Nanobody substitutions against a DUF4314 domain-containing protein

The target was a DUF4314 domain-containing protein, and the sequence used may be one domain of it: MKQRIYIAYGSNMSKIQMARRCPDAVLAGTGRIRGYELLFKGSLTGCYATIEKKADAFVPVVFWRISSADERRLDAYEGFPRFYYKKEVEMETDDGTVCGLVYIMREDRRFGIPEDWYYQNMEQEYRKFGFDLSVLRAGLRHSRERMEGTRVRLIAMDDRQAPPRGTEGTVQFVDDAGTIHVQWDTGSSLGLVPGADEWEVIE
The binder was a nanobody of 116 residues, which started out as: EVQLVESGGGLVQAGGSLRLFCAASGFLSRLDNMAWLRQAPGKRREWVALIQFDDVTFYADSVKDRFTISRDNAKNTVSLQMNSLKPEDTAIYFCARRTKFGRRLWGQGTQVTVSS

Modelled complex:
């Protein structure tokens, strides 16, 4: 039976979640992928972890031995090929360099802020595997910073002071609580709350 | 069209308990992730609890160990057991469906008021 090495840097680092998603998977170890940085990007439906090339950066990872059936299940979970694509990458492990399959979000996706529960899940896994939390925190910080200047359009906000649906604005900054501060073209400065409000990136 | 309907809100004394329910009505192909959020007057809406399609649960720090989210697959419902309630828990509580690729759905909310 042919098995592949699958490399996880997001929610699939969780043994509980992987057992549900990929019944044949066996945890094979941990490592790191050099030359990539961790980022958060997404769409109207949410923001999730991805990796992109960055010199002098690395991403800590968990890797699994998976079956062909498991790979098909991962393809469905990751929305391959529309949202994530697949690539073979080299990772460093205690036993040397290992090649494995990784899912990477398409680079034309916009930066965003993950919902608290998703980030909390990743924090829990980083602590469980003894990964350096500064990598996770830097990924969030870099994604927040790269949202500045982004043009957005409001889709839904349940607030009496909300701008009209369809109003456009420019992201000013993202604060420590994760609120996205927007200068709306109407003059409002009411912030977007990830997980509660809906918007789309238009530039 | 799928609707989410919350129930179980009301007035309760501090230290008391309430159980909220969220039922999906209409056609529903699946429940991926379900969440409870709340919004107090003058505050931003905040996440409270989430249960994933694989029944893994997560809680906001402010409610951890006091609130329990659960799912009843037979009734296609999600509930939030709220114990040791504090005045700070006073809010409108919203049920929401989260899917990775689908549209987010919201209920209308149910009021919870905790008196001191």
């Amino acid at each position: 039976m042919k098995q592949r090495i699958y490399i996880a840097y997001g929610s699939n680092m969780s043994k509980i979640q992987m057992a549900r998603r990929c019944p044949d998977a066996v945890l094979a170890g941990t490592g790191r992928i050099r030359g990539y940085e961790l980022l958060f990007k997404g769409s109207l439906t949410g923001c999730y972890a991805t990796i992109e090339k960055k010199a002098d950066a690395f991403v800590p990872v968990v890797f699994w031995r998976i079956s062909s059936a498991d790979e098909r299940r991962l393809d469905a979970y990751e929305g391959f090929p529309r949202f994530y694509y697949k690539k073979e990458v080299e990772m460093e492990t205690d036993d040397g360099t290992v090649c494995g399959l990784v899912y990477i979000m398409r680079e034309d996706r916009r930066f965003g802020i993950p919902e608290d529960w998703y980030y909390q899940n990743m924090e829990q896994e980083y602590r469980k595997f003894g990964f350096d939390l500064s990598v996770l925190r830097a990924g969030l910080r870099h994604s927040r910073e790269r949202m500045e200047g982004t043009r957005v359009r409001l889709i839904a906000m349940d607030d009496r002071q909300a701008p009209p649906r369809g109003t456009e604005g420019t992201v000013q900054f993202v604060d420590d609580a994760g609120t996205i501060h927007v200068q709306w073209d109407t003059g409002s400065s009411l912030g977007l709350v990830p997980g509660a409000d809906e918007w789309e990136v238009i530039e | 069209e799928v609707q989410l309907v919350e129930s179980g809100g009301g007035l309760v004394q501090a230290g008391g308990s309430l159980r909220l329910f969220c039922a999906a009505s209409g056609f529903l192909s699946r429940l991926d992730n379900m969440a409870w959020l709340r919004q107090a007057p003058g505050k931003r809406r905040e996440w409270v609890a989430l249960i994933q399609f694989d029944d893994v649960t997560f809680y906001a720090d402010s409610v951890k160990d006091r609130f329990t989210i659960s799912r009843d697959n037979a009734k296609n419902t999600v509930s939030l057991q709220m114990n040791s309630l504090k005045p700070e828990d006073t809010a409108i509580y919203f049920c929401a469906r989260r899917t990775k690729f689908g549209r987010r759905l919201w209920g209308q909310g149910t009021q919870v008021t905790v008196s001191s």

Both chains are numbered sequentially from their first residue, so the nanobody numbers follow no antibody scheme. The site on the target is mixed. Its helices supply I16, Q17, R20 and R21, then A76, Y77 and E78, then D116, W117, Q120, N121 and Q124. Strands add Y48, Y84 and E198. Loops bring T45, G79, F83, E115, D158, D159, V193, G195, A196 and D197, among others. So there are two arginines in one area, many acids elsewhere, and several exposed aromatic rings.

Everything said here about structure and binding was computed from predicted structures; none of it was measured. The starting design had no dependable predicted placement on the target, so its contacts could not be listed. Each design below was compared with the incumbent, the best design up to that point.

The first design carried G102Y/R104Q, two substitutions in CDR3. What the old G102 and R104 touched was unknown. Relative to the incumbent, the pair was predicted to make the interaction neither stronger nor weaker, and the incumbent stayed. In the new model, Y102 only grazed the target's T45, and Q104 only grazed E198. Contacts that slight would fit a flat result.

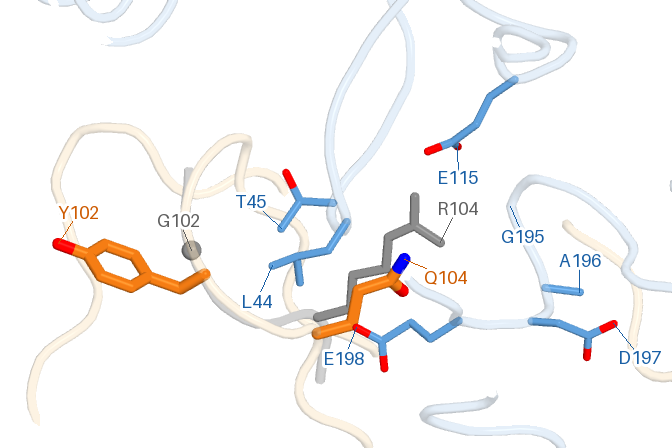
Close-up of G102Y/R104Q, with old side chains in gray, new ones in orange and target residues in blue, including T45, E115 and E198. In every panel, a dashed line is a polar contact in that particular model; the text goes by what most predictions agree on, which may be fewer bonds.

Next came Q52P, in CDR2. Again, the old residue had no contacts that could be trusted. Q52P versus the incumbent: weaker, by prediction, so it was set aside. P52 had no reliable placement either. Proline restricts the backbone, which may have disturbed the loop, but the model could not show it.

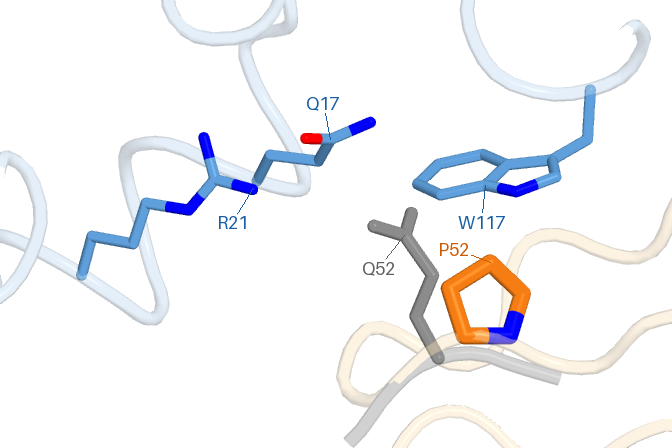
Close-up of Q52P, with the target's Q17, R21 and W117.

The third design joined F58L in CDR2 with G102Y in CDR3, and neither old residue had a known partner. The predicted interface for F58L/G102Y was likely worse than the incumbent's, which was kept. No trustworthy contacts appeared. Leucine is smaller than phenylalanine and lacks its ring, a possible handicap, though the pair was not separated.

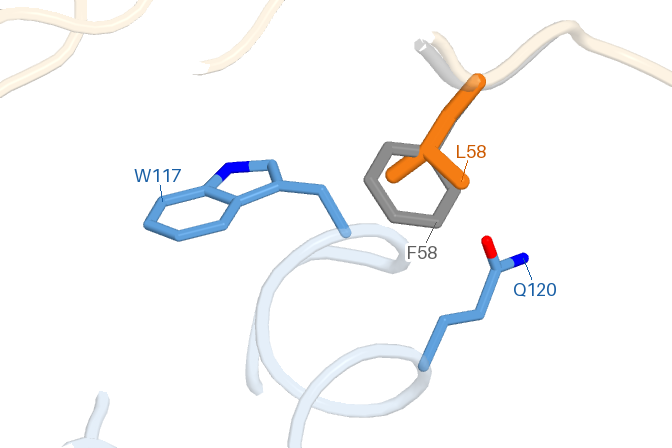
Close-up of F58L, the old binder laid onto the new pose, with the target's W117 and Q120.

Then three substitutions went in together: L50E and F53Y in CDR2, and F101V in CDR3. The starting contacts were still unknown. With L50E/F53Y/F101V made, binding was predicted to be poorer, and the incumbent held. The new model settled nowhere convincing. A buried charge at E50 or the lost ring at V101 could each be to blame; the contacts cannot say which.

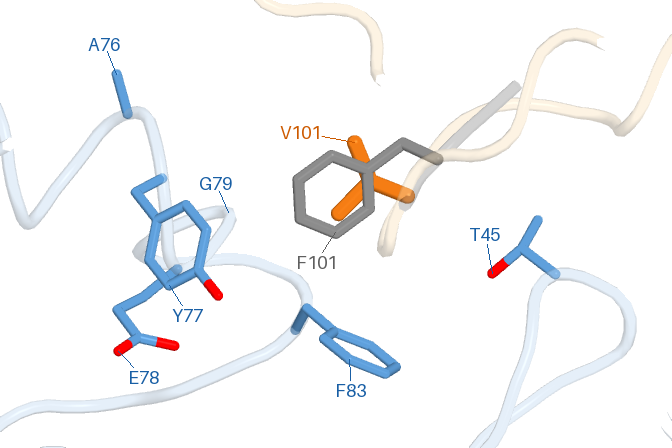
Close-up of F101V, with the target's Y77, E78, G79 and F83 among the residues drawn.

The fifth design was K100R/R104Q, both in CDR3, with no prior contacts to report. Once the pair was in the sequence, predicted affinity was about unchanged, so the incumbent stayed. Yet the model was informative. The backbone of R100 hydrogen-bonded to the target's T45, while its side chain packed against Y48 and Y77, hydrogen-bonded to the backbone of Y77 and formed a salt bridge with E78. The side chain of Q104 hydrogen-bonded to the backbone of T45. A positive charge plausibly suits E78, but neither substitution's own effect could be read from the pair.

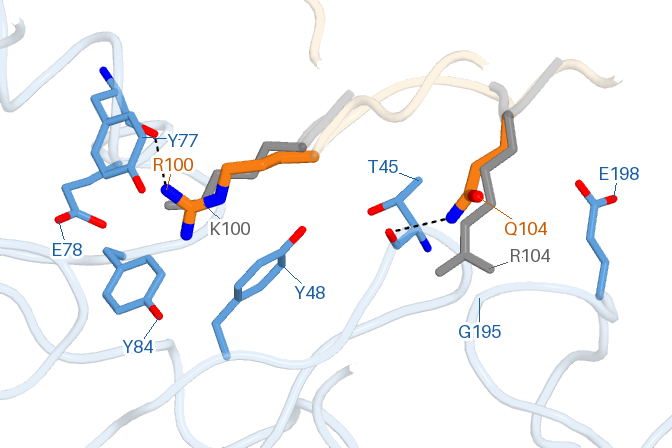
Close-up of K100R/R104Q, with the target's T45, Y48, Y77, E78 and E198 among the residues drawn.

F58L returned in the next design, this time with its CDR2 neighbor Y59F. Their old contacts were unresolved. The predicted binding outlook for F58L/Y59F was negative, and it was not carried forward. No credible contacts emerged. F58L loses an aromatic ring and Y59F a hydroxyl group; either loss might matter.

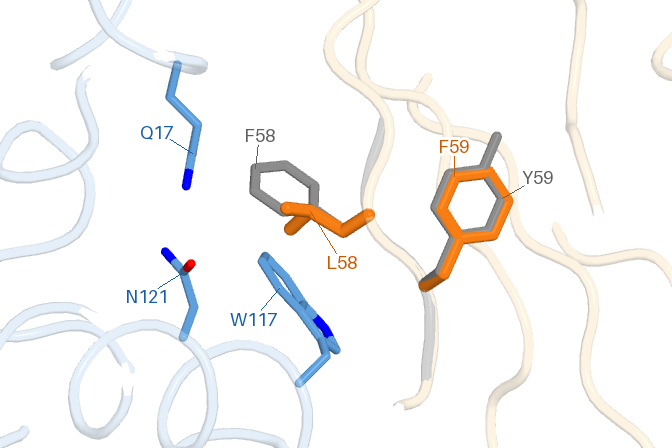
Close-up of F58L/Y59F, the old binder laid onto the new pose, with the target's Q17, W117 and N121.

T99L, in CDR3, was made alone. T99 had no known partner on the target. Relative to the incumbent, T99L was predicted to make the interaction weaker, and the incumbent remained. Nothing in the model explained this, since L99 had no reliable contact.

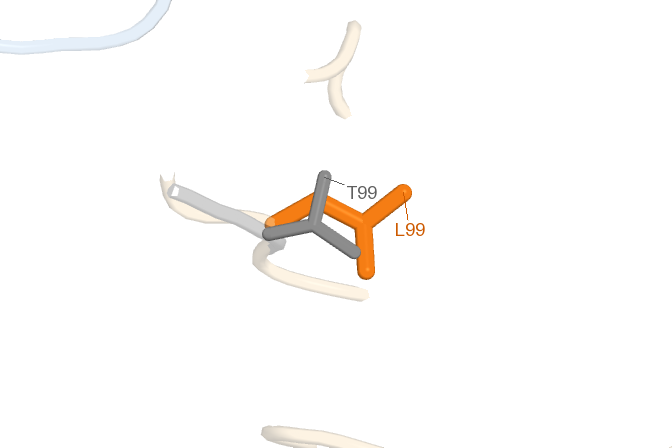
Close-up of T99L, with no target residue close enough to be drawn.

The eighth design combined Q52T and D54E in CDR2 with G102V in CDR3, all three positions lacking known contacts. Q52T/D54E/G102V versus the incumbent: far stronger, by prediction. It became the new incumbent, now with a dependable placement. E54 packed against the target's Q17, R20 and R21 and formed a salt bridge with R21. T52 brushed Q17 and W117, and V102 brushed T45. Glutamate is longer than aspartate with the same charge, which may have helped it reach R21, but the three substitutions were never tested apart.

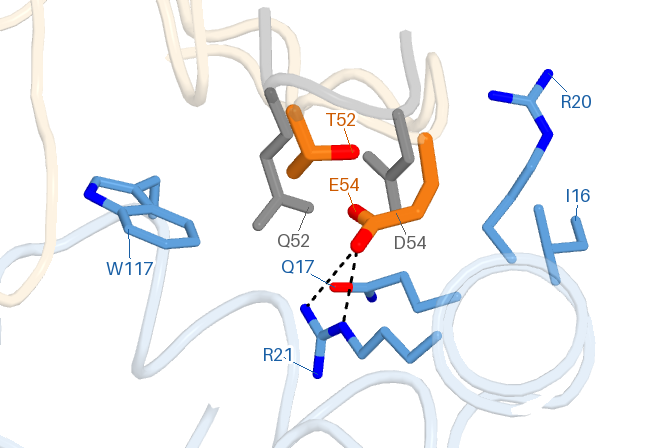
Close-up of Q52T/D54E, with the target's I16, Q17, R20, R21 and W117.

On that background came K100I. The incumbent's K100 made a backbone hydrogen bond to the target's T45, packed against Y48 and Y77, reached the backbone of Y77 with a side-chain hydrogen bond, and formed a salt bridge with E78. The predicted interface for K100I was likely much worse than the incumbent's, which stayed. I100 kept the T45 bond and the packing on Y48 but lost the rest, and the binder's R44 lost its packing on V193. Isoleucine has no charge to offer E78, the likeliest reason.

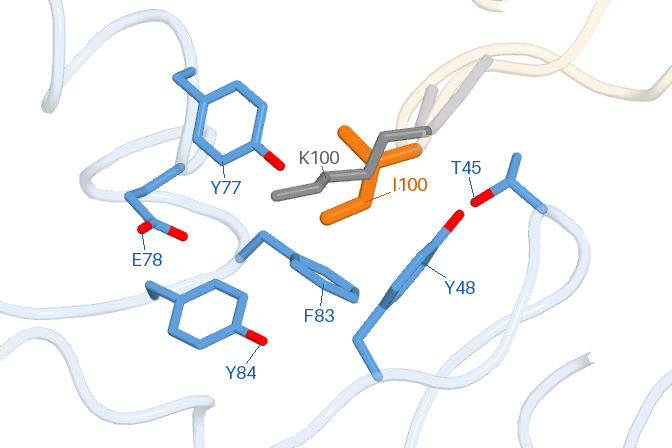
Close-up of K100I, with the target's T45, Y48, Y77 and E78 among the residues drawn.

K100N replaced the same lysine, with the same set of contacts at stake. With K100N made, binding was predicted to be much poorer, and the incumbent was kept. N100 held only the backbone bond to T45. Elsewhere, the binder's R45 gained packing on D158 while R103 lost a salt bridge with E198. Asparagine is shorter than lysine and uncharged, which probably left E78 unpaired.

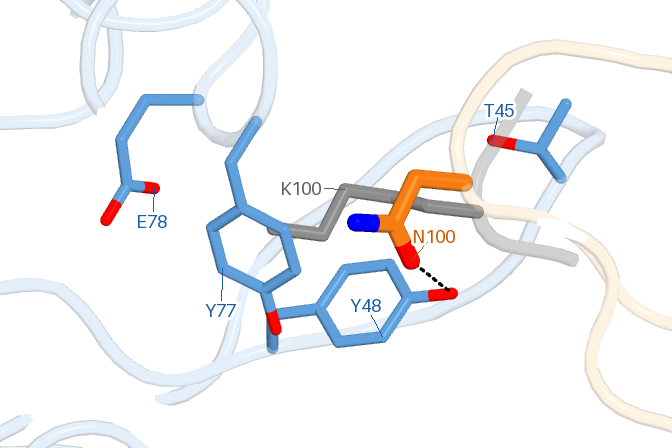
Close-up of K100N, with the target's T45, Y48, Y77 and E78.

F53A, in CDR2, removed a phenylalanine that merely skimmed the target's R20. Once F53A was in the sequence, predicted affinity was about unchanged, and the incumbent stayed in place. A53 skimmed R20 as well. The big ring was apparently doing little there.

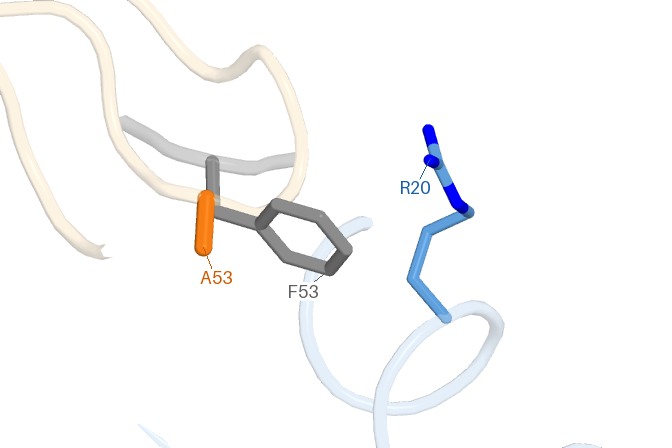
Close-up of F53A, with the target's R20.

Another triple followed: V56P in CDR2 with F101L and V102L in CDR3. V56 had packed against the target's I16 and Q17, F101 against Y77, E78, G79 and F83, and V102 had made marginal contact with T45. The predicted binding outlook for V56P/F101L/V102L was strongly negative, and the incumbent held its place. The dependable placement was gone. Losing the ring at 101 or adding a proline at 56 could each have contributed.

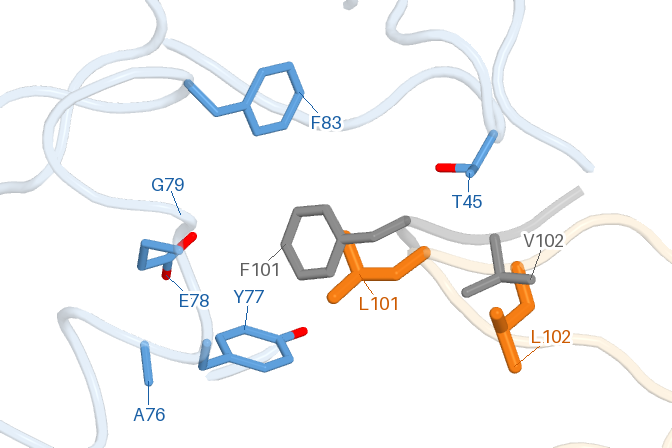
Close-up of F101L/V102L, with the target's T45, Y77, E78, G79 and F83 among the residues drawn.

The next design paired N33L in CDR1 with F53Q in CDR2. N33 had lightly touched the target's W117, and F53 had lightly touched R20. Relative to the incumbent, N33L/F53Q was predicted to make the interaction much weaker, and it was dropped. Oddly, L33 now packed against W117, Q53 touched R20 and Y77 lightly, and the binder's R104 gained a side-chain hydrogen bond to the backbone of G195. Only R45's packing on A196 was lost. These contacts do not account for so large a drop.

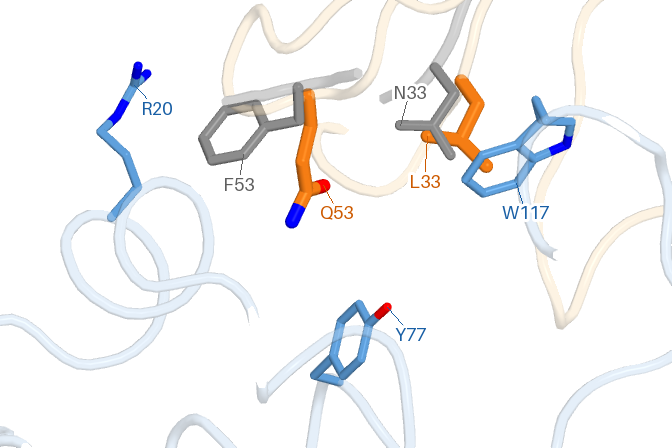
Close-up of N33L/F53Q, with the target's R20, Y77 and W117.

L50M/F101S/R104H changed one CDR2 and two CDR3 positions. L50 had packed against the target's W117, and F101 against Y77, E78, G79 and F83. R104 had formed a salt bridge with E115, packed on G195 and hydrogen-bonded to the backbone of D197. The triple versus the incumbent: far weaker, by prediction, so the incumbent remained. M50 still packed on W117, but S101 had no lasting contact, and H104 moved to E198, with packing and a hydrogen bond. Serine is too small to replace a phenyl ring, a likely part of the loss, though not a proven one.

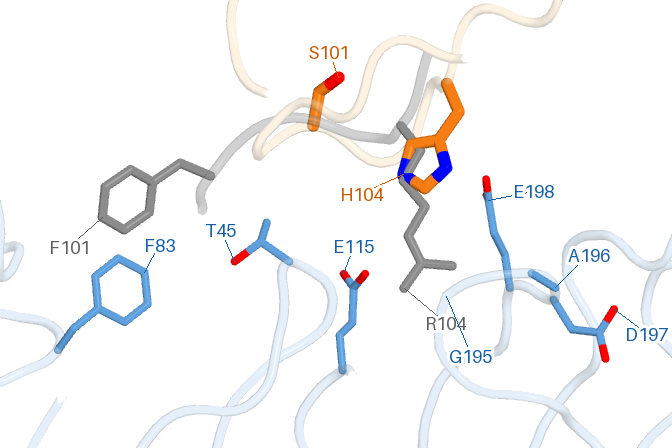
Close-up of F101S/R104H, with the target's F83, E115, G195, D197 and E198 among the residues drawn.

F101T then tested position 101 alone, against the same four neighbors on the target: Y77, E78, G79 and F83. The predicted interface for F101T was likely much worse than the incumbent's, which stayed. T101 gave up all four and just grazed T45, while E54 gained a backbone hydrogen bond to R20. Threonine is small and more polar, so it probably could not cover the surface the ring had covered.

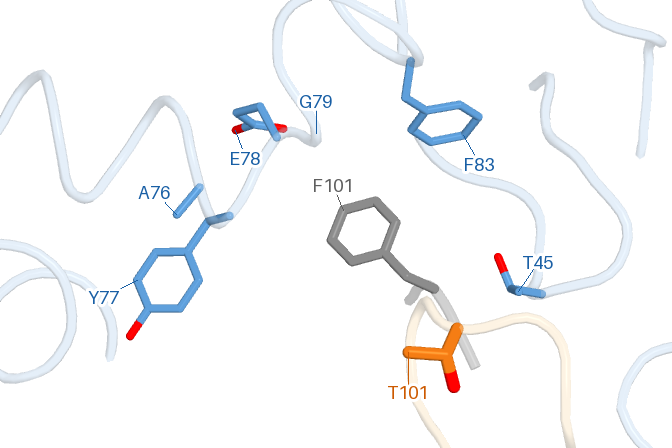
Close-up of F101T, with the target's T45, Y77, E78, G79 and F83 among the residues drawn.

E54L took away the glutamate that packed on the target's Q17, R20 and R21 and paired with R21. With E54L made, binding was predicted to be much poorer, and the incumbent was retained. L54 had no reliable placement. Leucine cannot form a salt bridge, which is probably what hurt beside two arginines.

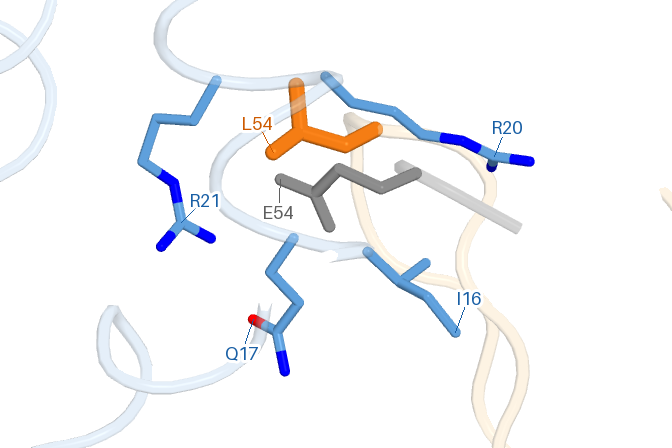
Close-up of E54L, with the target's I16, Q17, R20 and R21.

K100R came back, now alone and on the improved background. K100 had its backbone bond to the target's T45, its packing on Y48 and Y77, its bond to the backbone of Y77 and its salt bridge with E78. Once K100R was in the sequence, predicted affinity was higher, and this design became the incumbent. R100 kept the packing, a hydrogen bond to Y77 and the salt bridge. The T45 bond was missing, as was R103's salt bridge with E198, so the contact list explains the gain only partly. Arginine's broad, flat charged group may simply pack better against tyrosines.

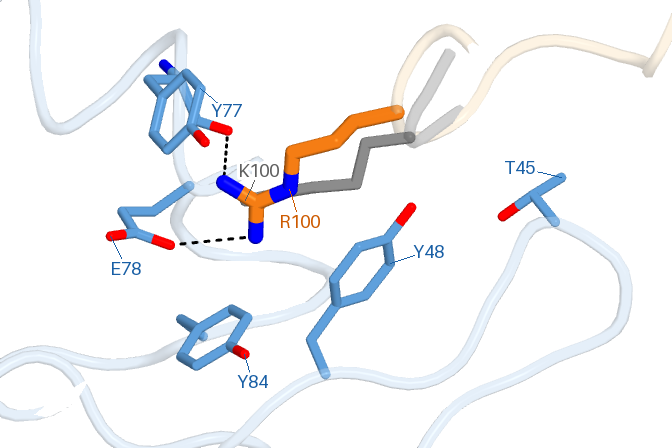
Close-up of K100R, with the target's T45, Y48, Y77, E78 and Y84.

L28S in CDR1 joined T99H in CDR3, at two positions without lasting target contacts. The predicted binding outlook for L28S/T99H was positive, and the design was carried forward as the incumbent. S28 still touched nothing steadily, and H99 grazed T45 and Y48. Nearby, R98 gained packing on E115, and R100 regained its backbone bond to T45. Histidine's larger aromatic side chain may have helped, but the pair was not split.

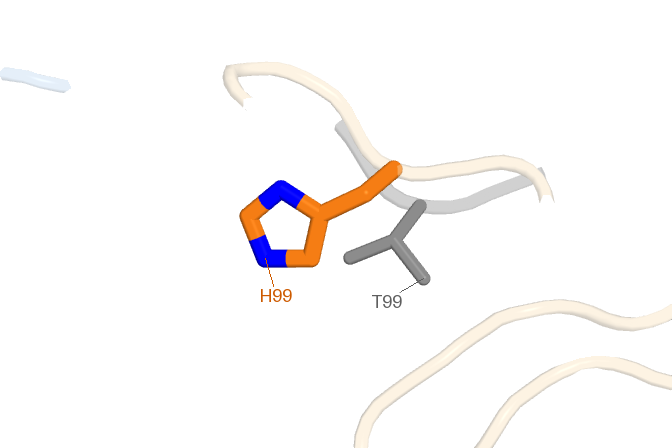
Close-up of T99H, with no target residue close enough to be drawn.

That design, with L28S, Q52T, D54E, T99H, K100R and G102V, was the overall best, predicted to bind far better than the start: EVQLVESGGGLVQAGGSLRLFCAASGFSSRLDNMAWLRQAPGKRREWVALITFEDVTFYADSVKDRFTISRDNAKNTVSLQMNSLKPEDTAIYFCARRHRFVRRLWGQGTQVTVSS

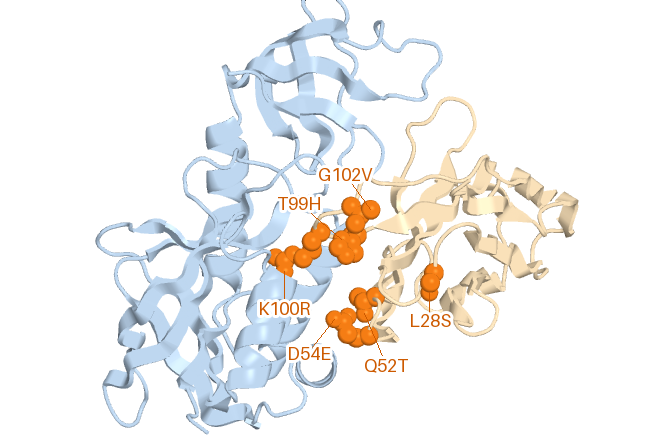
The whole complex, target in pale blue and binder in pale orange, with side chains that differ from the start as orange spheres.

What, then, do the predictions favor against this target? At 100, a long, positively charged side chain to meet E78 and lie against Y48 and Y77: arginine beat lysine, while isoleucine and asparagine fell far behind. At 54, an acid facing R20 and R21. Glutamate served well and leucine did not, though glutamate's edge over aspartate was seen only in company. At 101, phenylalanine, packed on E78, G79 and F83. Threonine alone was costly, and valine, leucine and serine all sat in losing combinations.

Other positions call for more caution. F58 packed on W117, Q120, N121 and Q124 in the best model, and both designs with F58L lost, each alongside another substitution. L50 packed on W117, and its replacements also failed only in combinations. R44, R45, R98 and R104 paired with the target's acids, so keeping them seems sensible, although the first three were never varied and R104Q twice came out level within pairs. Position 53 tolerated alanine and looks like a place with freedom. Proline at 52 and leucine at 99 are best avoided. In short, the predictions favor positive charge toward the acids, negative charge toward R20 and R21, and aromatic rings kept where they already pack.